# Reading a minibinder's interface with a cyanobacterial DUF29 protein

Our target was a DUF29 domain-containing protein from Cyanophyceae, possibly just one domain of it. The site combined a helical face, rich in nonpolar side chains and edged with charges, with a nearby basic loop. Every structure and binding effect here was inferred by computation, and none was observed in an experiment.

Target sequence: MYELFELRKCIEAQDYQKALQIVDELEEMSLEDKLNKISSYLLILLTHLIKEQAEGKLTNSWRYSINNSVFQINKINKRRKAGGYYAKKTEVVEMIEEVFDLAVEKASLEAFGGSYNPEQLQKLIDRDSITAKAISLIEVS

Starting binder, 67 residues: SAVQALLDRELAGFTRGEQQEVRGLIEGFRPLSEEERLDLVVRLALIADYSFPDTPASRRERAAANQ

Structure prediction before any mutation:
Amino acid sequence: MYELFELRKCIEAQDYQKALQIVDELEEMSLEDKLNKISSYLLILLTHLIKEQAEGKLTNSWRYSINNSVFQINKINKRRKAGGYYAKKTEVVEMIEEVFDLAVEKASLEAFGGSYNPEQLQKLIDRDSITAKAISLIEVS
Amino acid sequence: SAVQALLDRELAGFTRGEQQEVRGLIEGFRPLSEEERLDLVVRLALIADYSFPDTPASRRERAAANQ
Repeated sequence: MYELFELRKCIEAQDYQKALQIVDELEEMSLEDKLNKISSYLLILLTHLIKEQAEGKLTNSWRYSINNSVFQINKINKRRKAGGYYAKKTEVVEMIEEVFDLAVEKASLEAFGGSYNPEQLQKLIDRDSITAKAISLIEVS
Repeated sequence: SAVQALLDRELAGFTRGEQQEVRGLIEGFRPLSEEERLDLVVRLALIADYSFPDTPASRRERAAANQ
């Protein structure tokens, strides 16, 4: 990738305005990609936590989906070299709230053979309990 | 210096070549204030963590040096 090459060229030309613009663009592109991927795995995680709580069971398939989602979220969110996390706990909570209704909708298509609509399924679960469970599974501070 | 101390901390997990690349970029921003350079250290370390998964940066550095 040539992004760092372009940045270095701007610095060598003493074009600091353009160099700072390139830094802004690189930072936004990297973070946005990671957060989008985390959000996608959070949807899968929440869907299966909702199904687990609503049906009172955990199939081997659901266990795999939960474990894989948690593994991928932790892998993406942990900074490999600098330490820390790309999304803090507060940001992960916000992402969960953003996708939660969609997770309920997705779960409603699958739980109990699809016999409940999202409003009915919502009454069988505790939103705060599921959010807390998701956060407890994720390495985040 | 504060900039150097932050670089040592933020780059500890990077290879020697990766550290040289980031340190060179920060040195090039020397006309900026210390506060601006401290901010750039954190931002460039984030970018570098994303950009250096398989050492493609060393090939780009070599190609740039030949120009």

On the target, the helical face included Leu4, Ile11, Tyr16, Leu20 and Val23, bordered by Asp24 and Glu27. The loop carried Arg79, Arg80 and Lys81. The binder approached mainly with its second and third helices and their adjoining loops. A script chose the mutations, all in the binder, and each trial was compared with the best design so far, which we'll call the working design.

## 1. R43F

We began with R43F, which was computed to be unfavorable. Arg43, in the binder's third helix, had rested against the target's Val23 and Glu27 and formed salt bridges with Asp24 and Glu27. Phenylalanine offers bulk but no charge, probably a poor match for this acidic patch. The variant could not be placed reliably, and we kept the starting design.

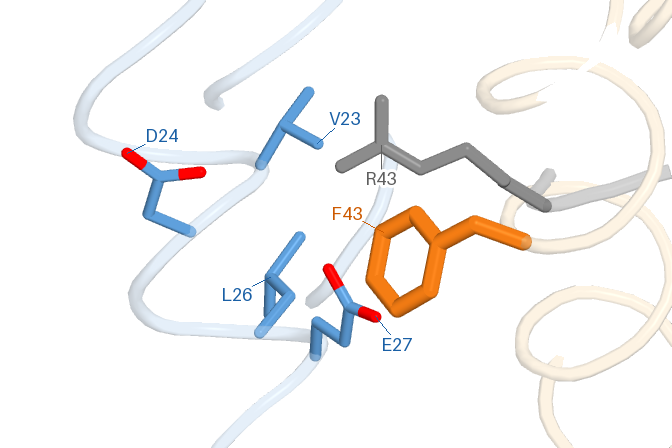
R43F, with the old side chain in gray, the new one in orange and the target's Val23, Asp24, Leu26 and Glu27 in blue. Here and below, any dashes link polar atoms that lie close in one sampled model; some don't hold up in repeat predictions, and the text doesn't count them.

## 2. T15S, E21Y and T55D

Together, T15S, E21Y and T55D were superior by the score and gave us a new working design. In the second helix, Glu21 had only grazed the target's Leu4. Tyr21 lay against Leu4 and Arg8 and hydrogen-bonded to the Leu4 backbone. Loop positions 15 and 55 had no stable contact before or after, while binder Phe52 lost its backbone hydrogen bond to the target's Lys81. Tyrosine's ring and hydroxyl offered a plausible explanation, but no variant isolated their contribution.

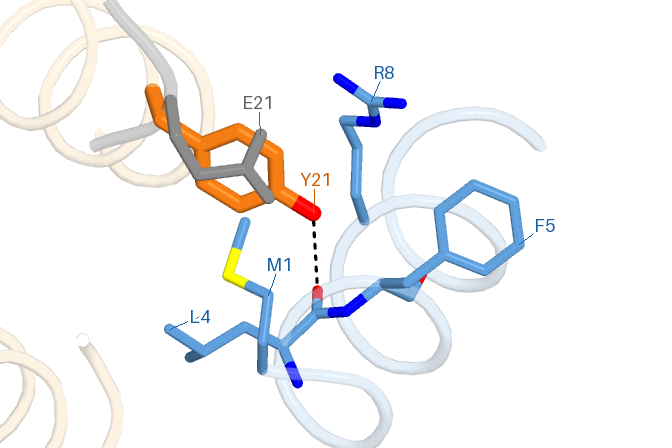
E21Y beside the target's Met1, Leu4, Phe5 and Arg8.

## 3. F52L

With F52L, we expected a weaker binder and set it aside. Phe52, in the loop after the third helix, had touched the target's Leu4 while its backbone hydrogen-bonded to Arg80. The leucine variant had no trustworthy placement. Perhaps the larger, flatter ring helped position that loop.

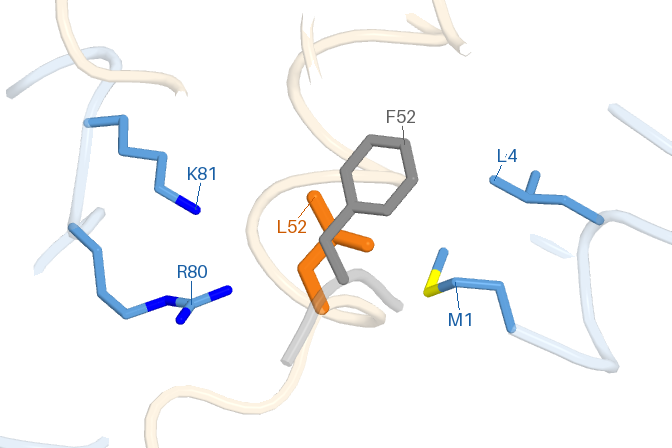
F52L with the target's Met1, Leu4, Arg80 and Lys81.

## 4. A45S

A45S was about level by the score and was not adopted. Alanine and serine alike only brushed the target's Arg79 from the third helix, so the added hydroxyl apparently had little to do.

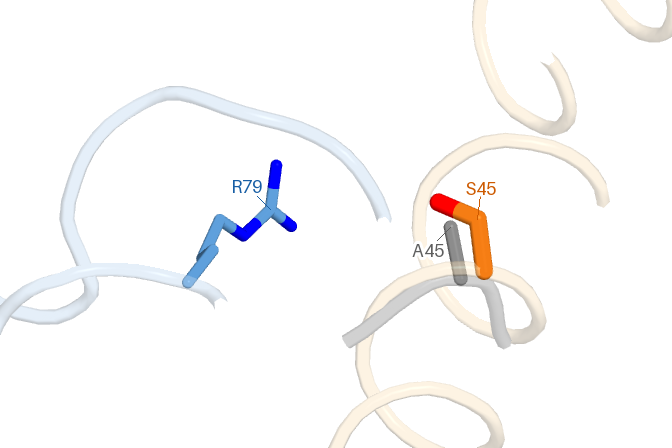
A45S near the target's Arg79.

## 5. D49G

Next came D49G, computed to be roughly neutral. From the third helix, Asp49 had made a salt bridge with the target's Arg80 and hydrogen bonds to Arg80, Lys81 and Tyr86. Glycine kept no stable contact, and the binder's Glu10, Phe52 and Asp54 also lost their links to the basic loop. The contacts did not explain why so much loss cost so little. Asp49 stayed.

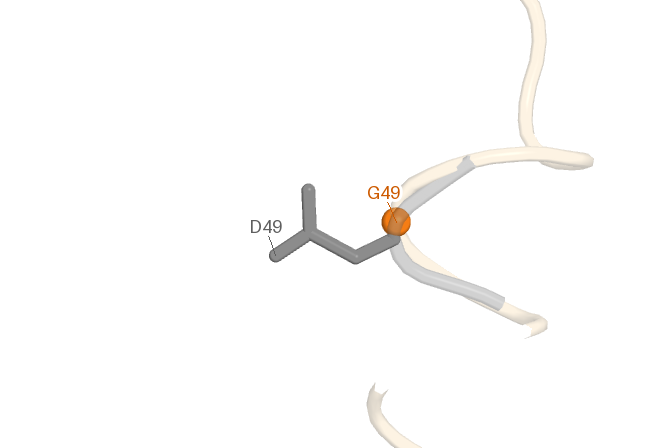
D49G, with the old binder laid onto the new pose and no target residue close enough to draw.

## 6. E18F, F52L and D54V

The combination of E18F, F52L and D54V proved inferior by the score and was dropped. Glu18, in the second helix, had formed a salt bridge with the target's Lys81, while loop residues Phe52 and Asp54 had met Leu4 and Arg80, respectively. The variant's position on the target was uncertain. Removing acids beside a basic loop might have hurt, but F52L had already been unfavorable alone.

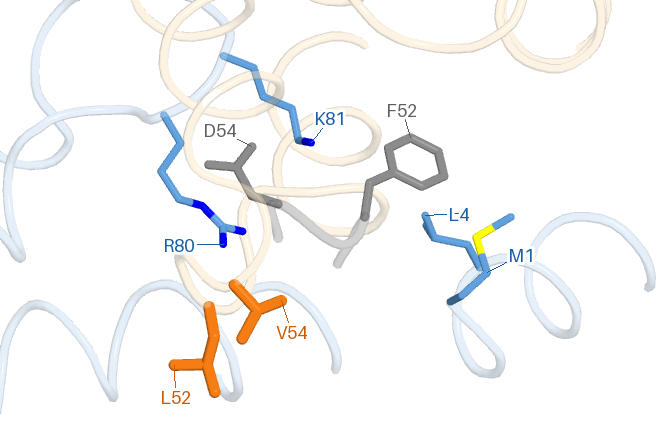
F52L and D54V, laid onto the earlier pose, with the target's Met1, Leu4, Arg80 and Lys81.

## 7. L44Y

L44Y was expected to be a much weaker binder, and we kept leucine. Leu44, in the third helix, had made only glancing contact with the target's Leu7 and Val23, yet tyrosine left no dependable model of the complex. Its bulk may have crowded the interface or disturbed the binder's own core.

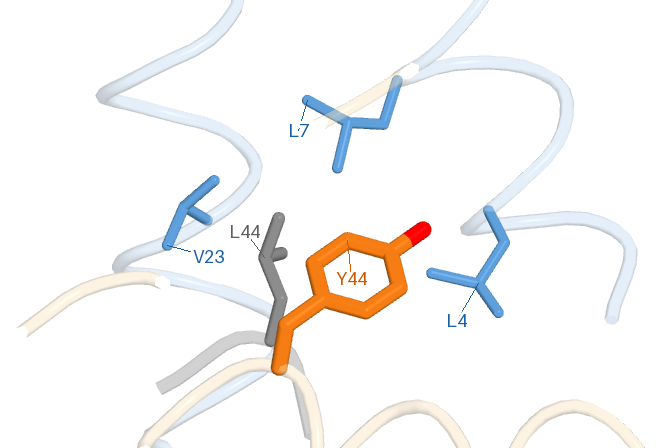
L44Y, laid onto the earlier pose, near the target's Leu4, Leu7 and Val23.

## 8. A65R

For A65R, the computed effect was favorable, and the variant became the working design. Position 65, in the binder's tail, had no persistent target contact as either alanine or arginine. The contacts therefore offered no explanation.

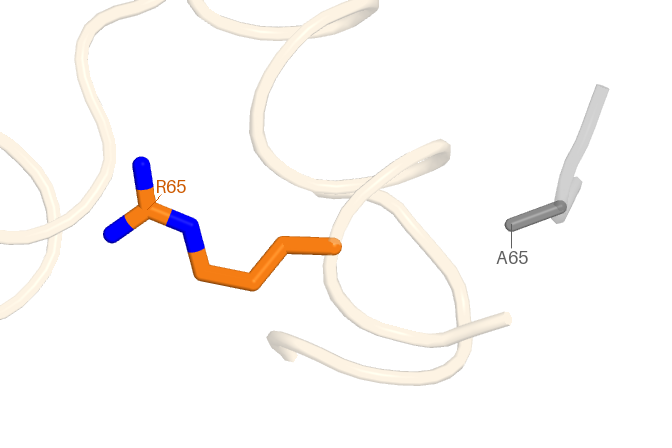
A65R, with the old binder laid onto the new pose and no target residue within drawing range.

## 9. F14E

F14E came out far inferior by the score and was discarded. Phe14, in the loop between the first two helices, had leaned on the target's Arg80. Glutamate might seem a natural partner for arginine, but the variant could not be docked with confidence. The ring may have supplied a broad surface, or supported the binder's loop, in a way that charge could not replace.

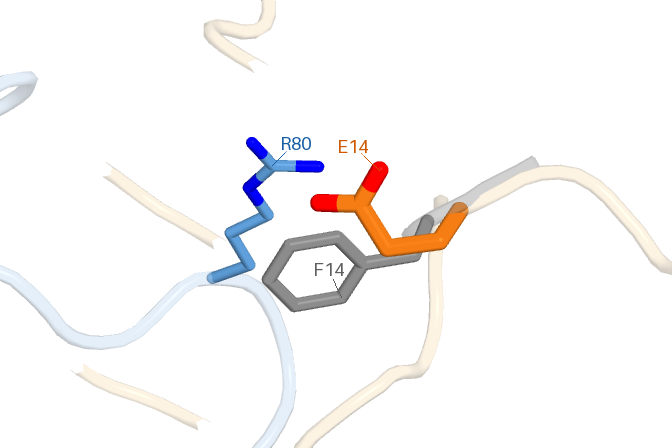
F14E, laid onto the earlier pose, beside the target's Arg80.

## 10. L46P

We computed L46P to be unfavorable and did not keep it. Leu46, in the third helix, had reached the target's Ser30, Leu31, Lys34 and Tyr86, whereas proline retained only Tyr86. Binder residues 51 and 52 gained contacts near the target's N-terminus, but Leu40 lost the target's Leu20 and Ile47 lost Val23. Proline lacks a backbone NH and may have distorted the helix.

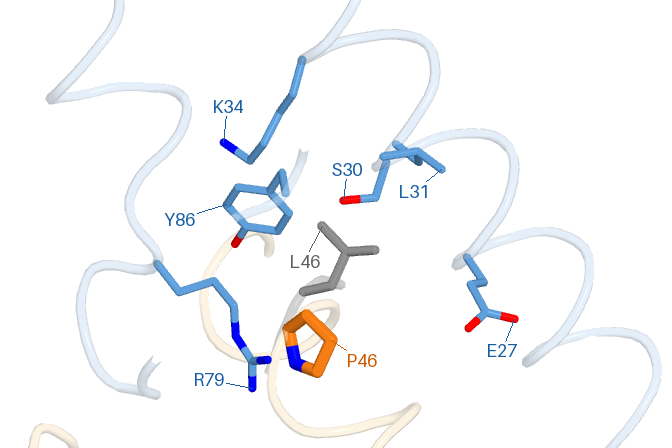
L46P among the target's Glu27, Ser30, Leu31, Lys34, Arg79 and Tyr86.

## 11. L46N

L46N left the expected binding about unchanged, so leucine remained. Asparagine also gave up the target's Ser30, Leu31 and Lys34, but kept Tyr86 and hydrogen-bonded to Arg79. The pose shifted, moving binder Phe14 and Glu18 from Arg80 toward Lys81. The new polar contact may have offset the lost packing, suggesting that this position did not strictly need a hydrophobic residue.

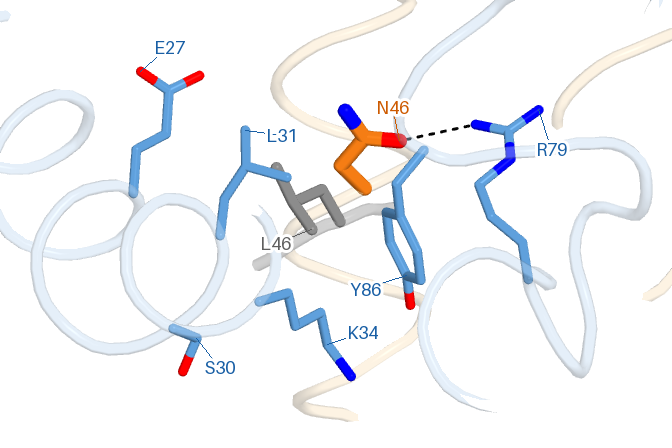
L46N with the target's Glu27, Ser30, Leu31, Lys34, Arg79 and Tyr86.

## 12. Y21M, F29L and L46H

Applying Y21M, F29L and L46H gave a design that was inferior by the score, and it went no further. Met21 still touched the target's Leu4. In the loop after the second helix, Phe29 had covered the target's Ile11, Tyr16, Ala19 and Leu20, but leucine reached only Ile11 and Tyr16. His46 traded leucine's partners for Arg79, and the pose moved. Thinner hydrophobic coverage was a plausible cause, though we could not separate the mutations.

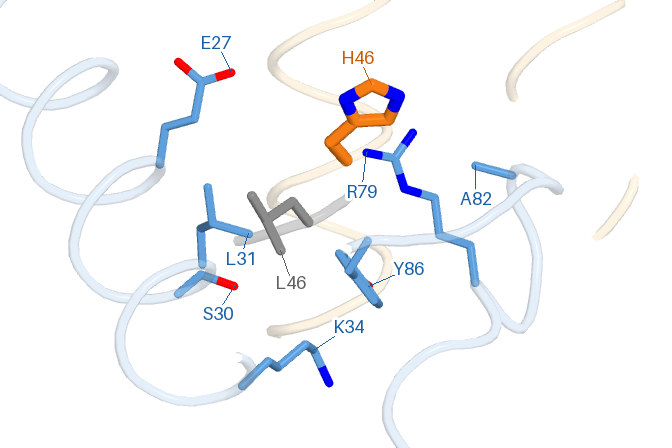
L46H with the target's Glu27, Ser30, Leu31, Lys34, Arg79, Ala82 and Tyr86.

## 13. A45M

A45M was computed to be strongly unfavorable and was rejected. Ala45 had just skimmed the target's Tyr86, and methionine found no lasting partner. Binder Glu10 and Leu25 gained contacts, while Glu18 lost its salt bridge to the target's Arg80 and Leu40 lost Leu20. Since serine had been tolerated, size may have mattered, although the contacts did not account for so large a drop.

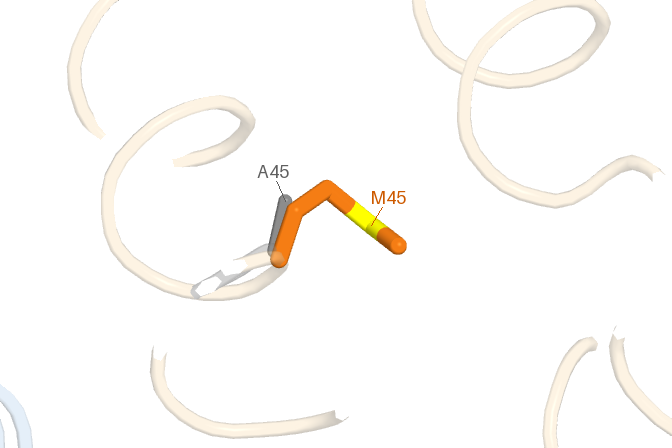
A45M, with no target residue near enough to be shown.

## 14. F14D

From F14D we expected a far weaker binder, and Phe14 stayed. The ring that had met the target's Arg80 gave way to a short acid, and no reliable pose emerged. Alongside the glutamate result, this suggested that opposite charge was no substitute for phenylalanine here.

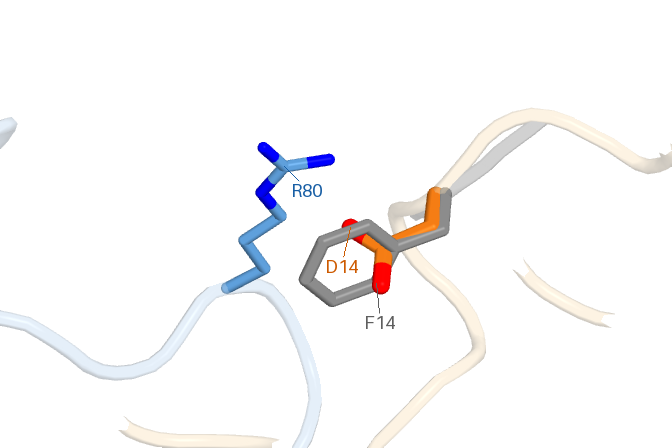
F14D, laid onto the earlier pose, next to the target's Arg80.

## 15. S51Y

S51Y was expected to be a stronger binder and became the working design. At the end of the third helix, Ser51 had scarcely reached the target's Met1 and Leu4. Tyrosine nestled against Met1, Leu4, Leu26 and Met29 and hydrogen-bonded to Glu3. Its ring probably filled an underused hydrophobic patch while its hydroxyl found a polar partner, outweighing the loss of binder Glu18's salt bridge to Arg80.

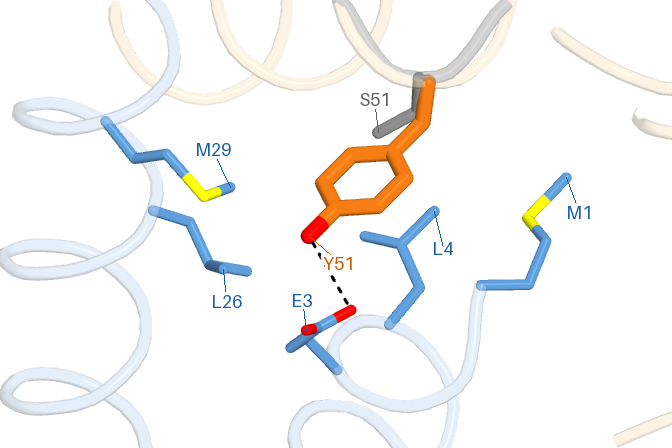
S51Y among the target's Met1, Glu3, Leu4, Leu26 and Met29.

## 16. Q4E, G24E and A57E

Taken together, Q4E, G24E and A57E were computed to be unfavorable and were not retained. None of these helical positions had held a stable target contact, and only Glu24 gained one, a salt bridge with the target's Arg8. Meanwhile, binder Ala12 lost the target's Lys81 and Tyr51 lost Met29. The new salt bridge did not ensure a gain, but no single mutation could be blamed.

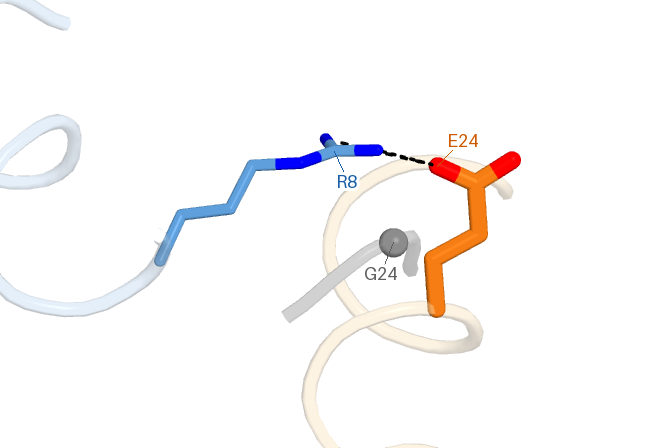
G24E beside the target's Arg8.

## 17. Q20R

By the score, Q20R was inferior, so we kept glutamine. Neither side chain engaged the target from this spot in the second helix. Elsewhere, binder Glu10 and Ala12 lost their contacts with the basic loop, Phe14 slid from the target's Arg80 to Lys81 and Ala82, and Glu18 paired with Lys81. The effect seemed indirect, and its cause was unclear.

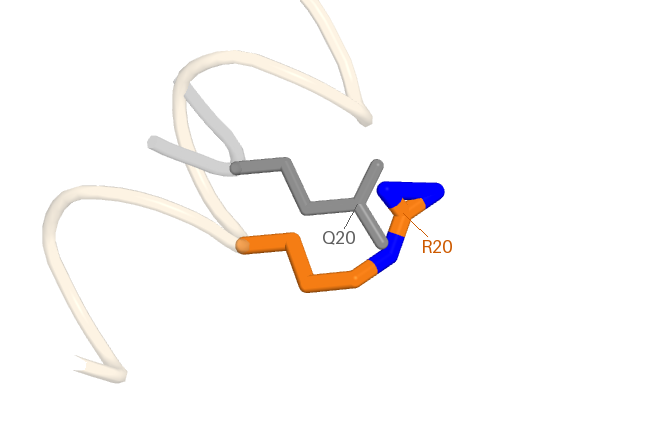
Q20R, with no target residue close enough to appear.

## 18. A12L

A12L made for a weaker expected binder and was left behind. Ala12, in the first loop, had touched the target's Lys81, but leucine held no consistent contact. Binder Phe14 moved from the target's Arg80 to Ala82, and Leu46 exchanged Ser30 and Lys34 for Arg79. The larger side chain may have unsettled a close fit between the loops.

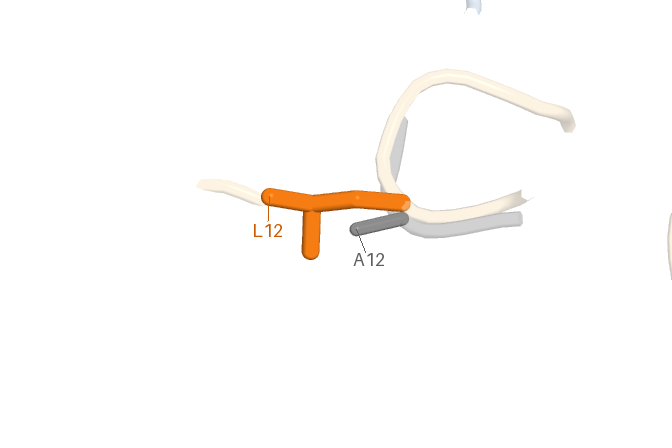
A12L, with the old binder laid onto the new pose and no target residue close enough to show.

## 19. F29V, I47L and Y50H

F29V, I47L and Y50H were jointly computed to be highly unfavorable, and the working design stood. Val29 lost the target's Ala19 and Leu20. In the third helix, Leu47 kept the target's Leu26 and Glu27 but lost Val23, while His50 gave up Met29 and formed hydrogen bonds with Asp33 and Lys34. Each mutation surrendered nonpolar contact, which the new hydrogen bonds apparently did not repay, though their individual costs remained unknown.

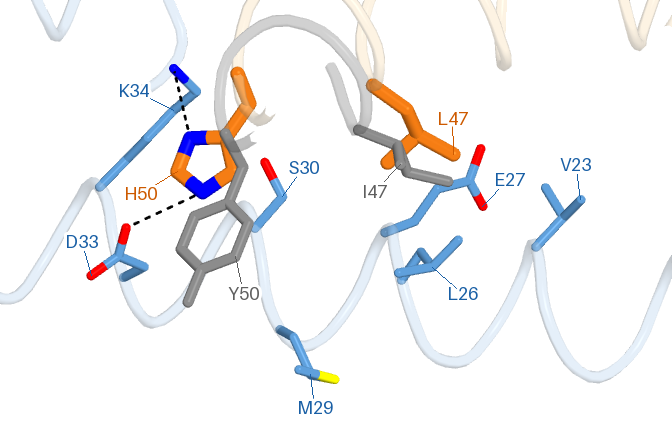
Y50H and I47L with the target's Val23, Leu26, Glu27, Met29, Ser30, Asp33 and Lys34.

## What the predictions favored

The best design overall came from trial 15 and carried T15S, E21Y, S51Y, T55D and A65R. It was far superior to the start by the score, with a confidently predicted interface.

Final binder: SAVQALLDRELAGFSRGEQQYVRGLIEGFRPLSEEERLDLVVRLALIADYYFPDDPASRRERAARNQ

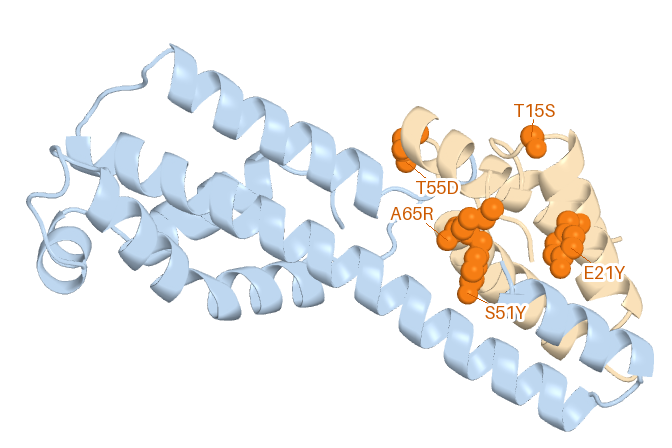
The final complex, with the target in pale blue, the binder in pale orange and side chains that differ from the start as orange spheres.

So what did this target want? The predictions favored broad nonpolar coverage of its helical face. Binder Tyr51 gave the clearest case, covering the target's Met1, Leu4, Leu26 and Met29 while hydrogen-bonding to Glu3. Tyr21 by the target's Leu4, Phe29 across Ile11 to Leu20, Ile47 by Val23 and Tyr50 by Met29 fitted that picture, though they were varied only in combinations.

At the acidic patch, the predictions favored binder Arg43, paired with Asp24 and Glu27. Beside the target's Arg80, they favored phenylalanine at binder positions 14 and 52. Position 49 was more forgiving than its contacts implied, and position 46 accepted leucine or asparagine.

Finally, they favored avoiding acids at binder position 14, proline at 46 and arginine at 20, and keeping extra bulk away from 12, 44 and 45, where light contact had not meant room to grow.